# Mutating a minibinder against an ACT domain-containing protein

The target is an ACT domain-containing protein from Spirochaetota.

Target sequence: MKIKQTSVALENKEGRLFELTYLLMRNQIDIRSFFVNEAAEFSGVHMILDKPDLALKVLKEKGYFVREVEVFALKADDRPGGLLKVLTVLKENGLNIEYVYGFGEKHEGKAIFVFRISDIDKAIEVIRSGLVESLDHDKVTGSRAASSWELVDTL

Starting binder: SERQIRQFRRAGRRFTRLIRRLARKGGADPEEVRDFLRKFKVYQVGAEWAQNDDDMQRVIAAVERLVPELQAAVDA

In silico complex, binder last:
């Protein structure tokens, strides 16, 4: 349910992202998904990697400033309003989403989204309760819920 | 640790004094000033992200290497 994200601090300068990706490639570490947030002098590169423990070691040895954080992923049908429903549920429970990004790989034809959030344990519990309630609604009405978002156990 | 945080802050104050001097220097290259600022910003993020004393020590070492380089640029 919880997924490791590797976050690297880079100078917001030409060539720094290339150097990072080259180092990972040379060590046979695959970038499964990533998100870059930019500020005036700094870029945060947030990655889902196939070999996160090796990456942490290699990045620290090369002098990068890096941390591991916990994120979670949801898979969903590409229906309008589905993301809004998830965001609404999280907001109503006092949860702050720092960012969301696409995973780039599909699971059973469904898109996967990665979420960084203030309280990951509470977020997972809230979403799990909402998924159960949605399934019960389908049983009662004989119809599938319009926004079918599911937690991803493993990527 | 609290000691390491004080070391980082002390080095940061030295950086701030020196970068102001470099920026006011006659004939100063604006891109050189920005290069130093980018590096220091990354180190500030590194300190914020530090999860243990080893992480923090790596940040301190980076700042302590940067300050003499900046001093040399000021003196050039």
């Amino acid at each position: 349910m919880k997924i490791k994200q590797t976050s690297v601090a880079l100078e917001n300068k030409e060539g720094r992202l290339f150097e990072l990706t080259y180092l990972l490639m040379r060590n046979q570490i695959d970038i499964r998904s990533f998100f870059v947030n930019e500020a005036a002098e700094f870029s945060g590169v947030h990655m889902i990697l196939d070999k996160p423990d090796l990456a942490l070691k290699v990045l620290k040895e090369k002098g990068y400033f890096v941390r591991e954080v916990e994120v979670f992923a949801l898979k969903a049908d590409d229906r309008p309003g589905g993301l809004l429903k998830v965001l609404t549920v999280l907001k109503e429970n006092g949860l702050n989403i720092e960012y969301v990004y696409g995973f780039g790989e599909k699971h059973e034809g469904k898109a996967i989204f990665v979420f960084r959030i203030s309280d990951i344990d509470k977020a997972i519990e809230v979403i799990r309760s909402g998924l159960v309630e949605s399934l019960d609604h389908d049983k009662v009405t004989g119809s599938r819920a319009a926004s079918s978002w599911e937690l991803v156990d493993t990527l | 640790s609290e000691r390491q945080i004080r070391q980082f802050r002390r080095a940061g104050r030295r950086f701030t004094r020196l970068i102001r001097r470099l920026a006011r220097k006659g004939g100063a290259d604006p891109e050189e000033v920005r290069d130093f600022l980018r590096k220091f910003k990354v180190y500030q993020v590194g300190a914020e992200w530090a999860q243990n004393d080893d992480d923090m020590q790596r940040v301190i070492a980076a700042v302590e290497r940067l300050v003499p380089e900046l001093q040399a640029a000021v003196d050039a």

Every structure and binding outcome here is a computer prediction, not a measurement.

1. Is the binder with D35→W and W49→E predicted to be better, worse or tied with the start? Far worse, with no reliable bound structure. In the starting binder's second helix, D35 forms a salt bridge with target K13, while W49 covers target S7, V8, A9, F42, V66 and R67. Losing the charge pair could hurt, as could putting a carboxylate in place of a broad ring. Neither mutation is kept.

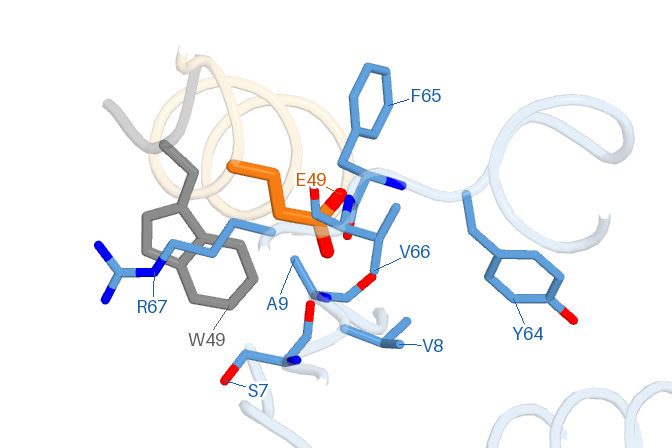
W49→E laid onto the earlier pose near target S7–A9 and Y64–R67, with the old side chain gray, the new one orange and target residues blue. Here and below, any dashes link polar atoms that lie close in one sampled model; the text follows the consensus of the predictions, so the two can differ.

2. Is the variant with Y43→R, D55→E, R58→A and A62→E a stronger or weaker predicted binder? Much weaker, and it cannot be placed dependably. Binder Y43 rests on target F65 and A62 grazes it, so two charges near that ring may be unwelcome. In the third helix, D55 pairs with target K60, and R58 hydrogen-bonds to the backbone of K60 and Y64, which alanine's side chain cannot do.

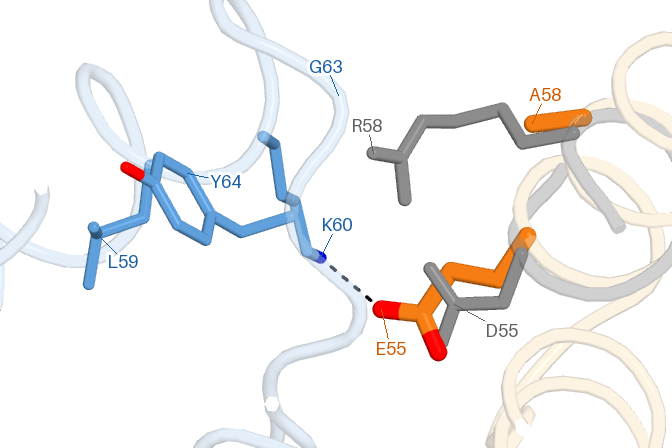
R58→A and D55→E beside target L59, K60, G63 and Y64.

3. Do K41→R and V59→T help or harm predicted binding? They harm it badly, leaving the binding mode uncertain. Binder K41 lies against target E41 and F42, and V59 against target F65. Arginine keeps the charge but adds bulk, while threonine brings a hydroxyl to a greasy contact. Either could be responsible.

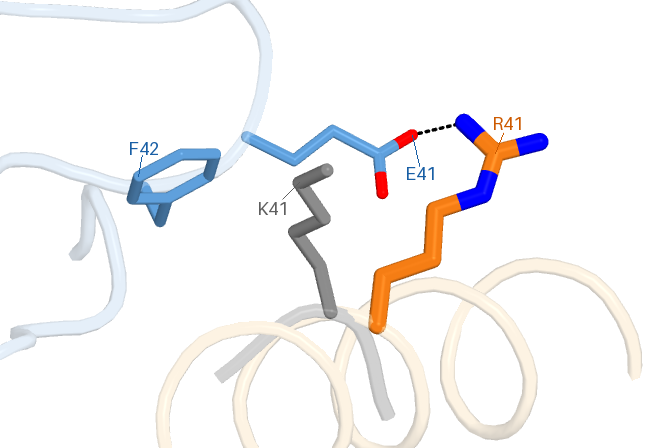
K41→R beside target E41 and F42.

4. Where does the prediction put D35→N, V45→A, W49→S and Q51→I: ahead, behind or level? Far behind, with no convincing complex. Shrinking binder V45 and W49 probably uncovers target A9 and F42, which both touch. Asparagine also gives up the salt bridge to target K13, and isoleucine cannot reproduce the hydrogen bond from Q51, in a binder loop, to the backbone of target E68.

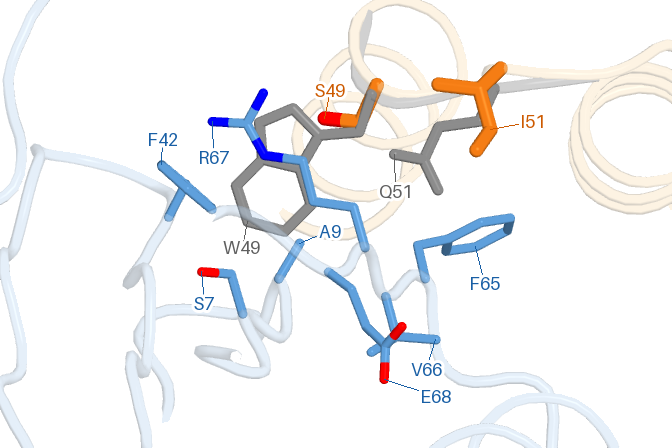
W49→S and Q51→I laid onto the earlier pose near target S7, A9, F42 and F65–E68.

5. Is binding expected to be stronger or weaker with V42→A, Y43→H, R58→K and V59→I? Much weaker, and the model settles on no trustworthy arrangement. Binder V42 nestles against target A9, L10, E11 and F65, where alanine would plausibly leave a gap. Binder Y43 and V59 also touch F65, so three of its neighbors change together, while lysine offers fewer hydrogen-bond donors than R58.

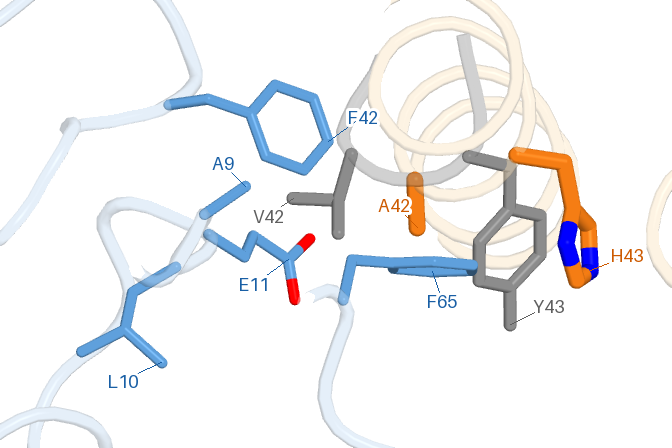
V42→A and Y43→H beside target A9–E11, F42 and F65.

6. Does the pair R34→V and K41→R help or harm in the model? It does heavy harm. Binder position 34 has no consistent target contact either way, and R41 meets target E41 and F42 just as lysine does, so the contacts don't explain the drop. Both variants carrying K41→R fare badly, but neither tests it alone.

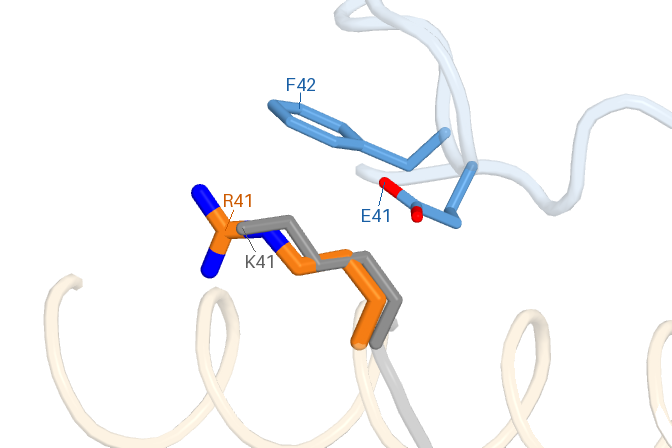
K41→R with target E41 and F42.

7. Better, worse or a tie: what is predicted for K39→E with Y43→D? Far worse, without a dependable fit to the target. Binder K39 only brushes target E11, but reversing its charge may set up repulsion. Aspartate at binder position 43 is also a poor chemical substitute for a ring lying on target F65. The starting binder remains the best design so far.

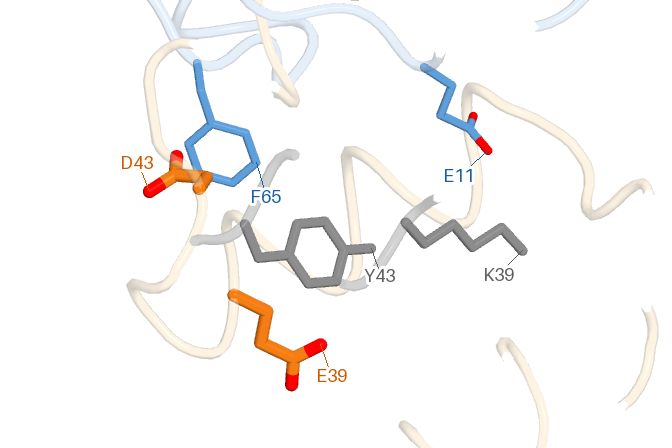
Y43→D and K39→E laid onto the earlier pose near target E11 and F65.

8. Do Q7→R, L37→I, R38→K and V42→F make a stronger or weaker predicted binder? Weaker. Binder R38 lies along target E11 and E41 and hydrogen-bonds to the backbone of N12, whereas lysine only skims A40 and E41. The new phenylalanine keeps valine's partners and adds target F42, and binder K41 gains a salt bridge to target E41. However, the bridge to target K13 disappears, as do binder K41's contact with target F42 and V45's with target A9. The bigger ring may be displacing the helix, or the lost arginine may matter more.

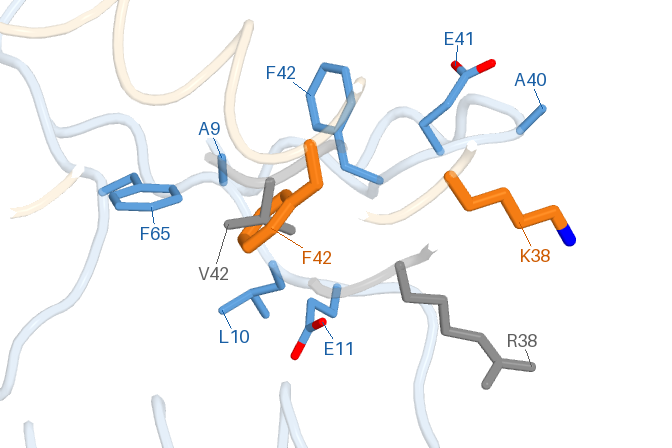
V42→F and R38→K among target A9–E11, A40–F42 and F65.

9. Do L37→R and V59→A help or harm computed binding? They help, and this becomes the best design so far. Binder position 37 only grazes target E41 before and after, though a positive charge may suit that acidic neighbor. A59 largely withdraws from target F65, binder A62 now settles against the ring, and binder V42 loses touch with it. The smaller side chain may let the third helix sit differently, but the two mutations aren't tested separately.

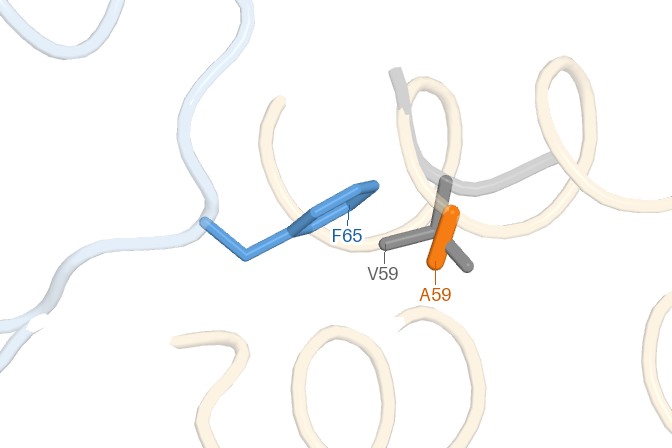
V59→A beside target F65.

10. Is the variant with R37→V, W49→Y, M56→L and A59→V predicted to win, lose or tie against the best design so far? It loses by a wide margin. With valine back at binder position 59, target F65 again touches V59 and V42 rather than A62. Binder V37 presses on target E41, and R38 loses target E11. Y49 keeps tryptophan's partners and adds target V66, while position 56 stays off the interface. Undoing the previous gain may account for part of the fall.

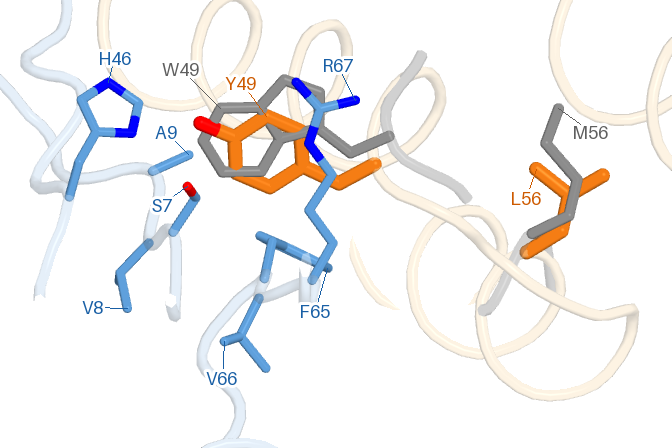
W49→Y and M56→L with target S7–A9, H46 and F65–R67.

11. Is the R38→V, W49→F variant expected to bind more strongly or more weakly? Far more weakly. Binder V38 still meets target E11 and E41 but cannot reach N12 or K13, and binder D35's salt bridge goes too. F49 adds target F65 and V66, yet binder A62 loses F65 and V42 loses target L10. Extra neighbors for one ring apparently don't make up for losses elsewhere.

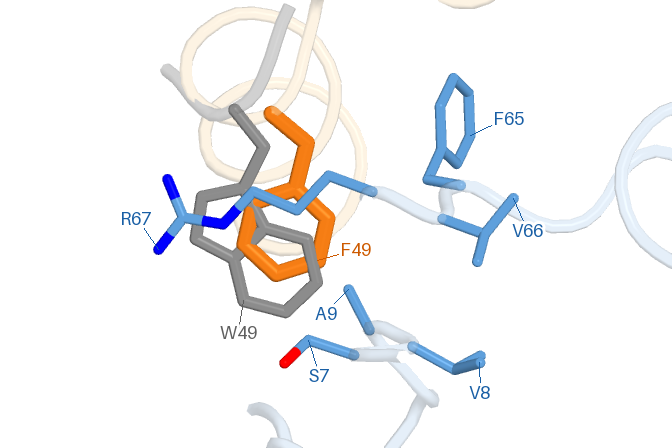
W49→F beside target S7–A9 and F65–R67.

12. Are K41→L and V42→N predicted to help or harm? They harm severely, and no credible complex emerges. Leucine removes the binder's charge beside target E41 and puts a branched chain near target F42. Asparagine brings a polar amide to where valine meets target A9, L10 and E11, and burying it without hydrogen-bond partners would be costly.

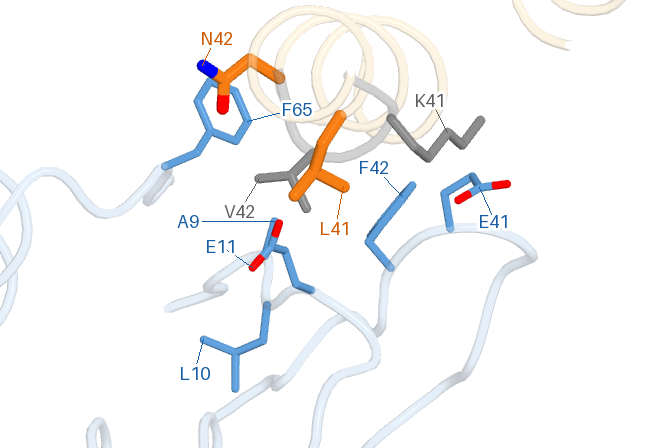
V42→N and K41→L near target A9–E11, E41, F42 and F65.

13. Do V45→G and W49→F come out better, worse or even in the prediction? Far worse, with the binder's placement unresolved. Glycine removes the side chain touching target A9 and F42 and tends to destabilize helices. One turn along, phenylalanine offers less surface than tryptophan to the target's S7–A9 strand. The variant from step 9 remains the best design so far.

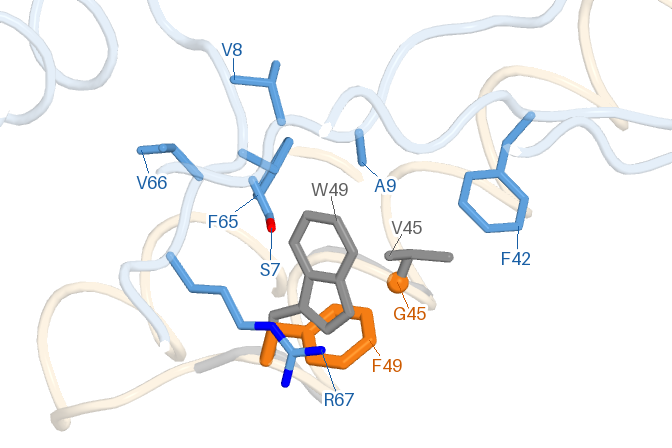
W49→F and V45→G laid onto the earlier pose near target S7–A9, F42 and F65–R67.

14. Is the binder with I5→T, K41→A, V63→L and E69→D stronger or weaker in the model? Stronger, and all four mutations carry forward. Only binder position 41 is in steady contact, and alanine still meets target E41 and F42, so that contact needs no long, charged chain. Binder V42 also regains target F65. Alanine may allow a snugger fit, though the other three mutations could act through the binder's fold.

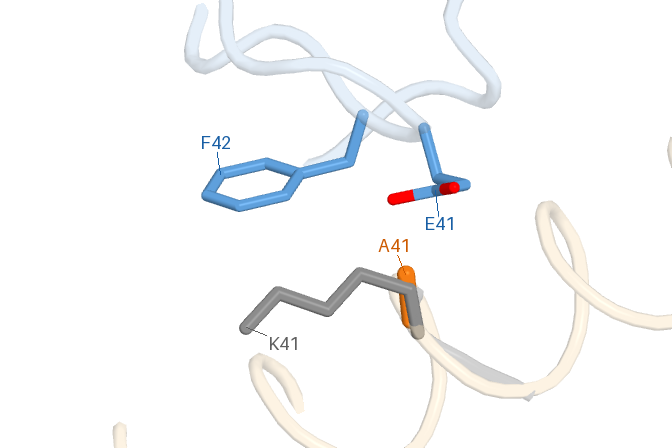
K41→A beside target E41 and F42.

15. Does V42→A with R58→Q help or harm predicted binding? It harms it greatly, leaving no well-defined complex. Binder V42 now touches target A9, L10, E11 and F65, and alanine would fill less of that space. Glutamine is shorter than R58, which lies on target K60 and hydrogen-bonds to Y64's backbone. Both V42→A variants also change R58, so the two effects can't be separated.

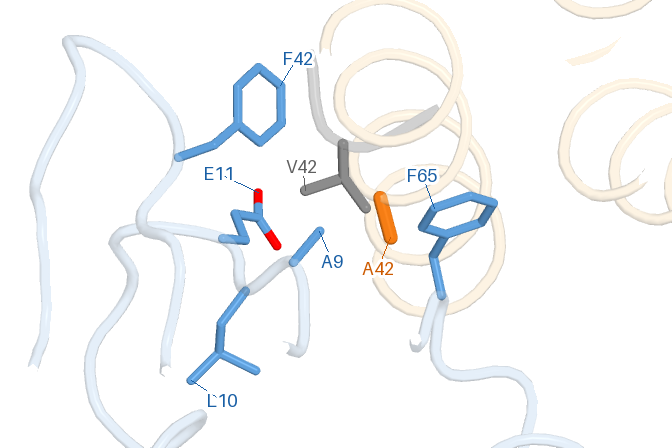
V42→A near target A9–E11, F42 and F65.

16. Are R38→Y and Q51→E predicted to be better, worse or tied with the best design so far? Worse. Binder Y38 rests on target E11, N12 and E41 but lacks arginine's hydrogen bond to the N12 backbone. Binder E51 loses its own backbone bond to target E68, and its negative charge may be unwelcome there. Target F65 gains binder W49 but loses A62. The missing hydrogen bonds are a plausible cause.

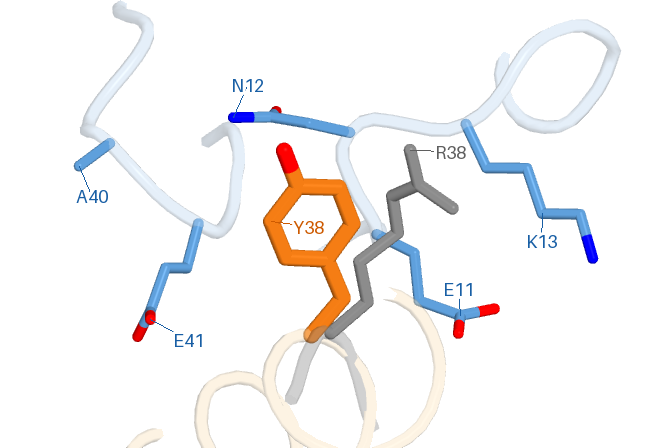
R38→Y beside target E11–K13, A40 and E41.

The best design overall is the variant from step 14, carrying I5→T, L37→R, K41→A, V59→A, V63→L and E69→D. It is predicted to bind far better than the start, with a confidently modelled interface.

Final binder: SERQTRQFRRAGRRFTRLIRRLARKGGADPEEVRDFRRKFAVYQVGAEWAQNDDDMQRAIAALERLVPDLQAAVDA

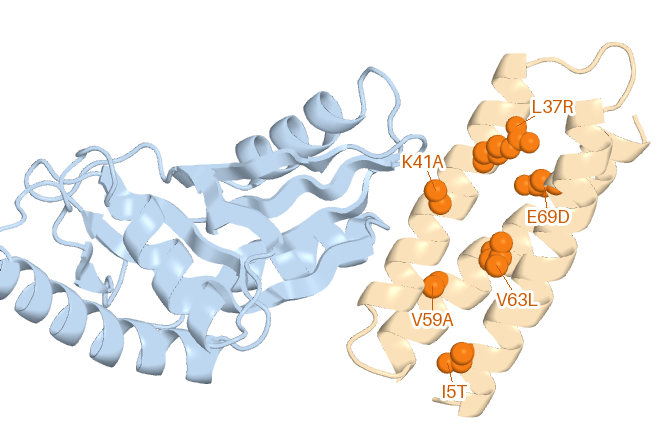
The final complex, with the target pale blue, the binder pale orange and side chains that differ from the start as orange spheres.

So what does this target want? The predictions favor a nonpolar core on its strands: valines at binder positions 42 and 45 around target A9, tryptophan at 49 across target S7–A9, V66 and R67, and Y43 and A62 against target F65. Around that core, they favor salt bridges from binder D35 to target K13 and from D55 to target K60. They also favor side chains that hydrogen-bond to the target backbone: binder R38 to N12, Q51 to E68 and R58 to Y64. The improved designs bring in alanine at binder positions 59 and 41 and arginine at 37.

The predictions disfavor variants that shrink the core side chains or make them polar, put charges beside target F65, or replace binder R38 or W49. Every variant changes several residues at once, so each of these preferences is an inference.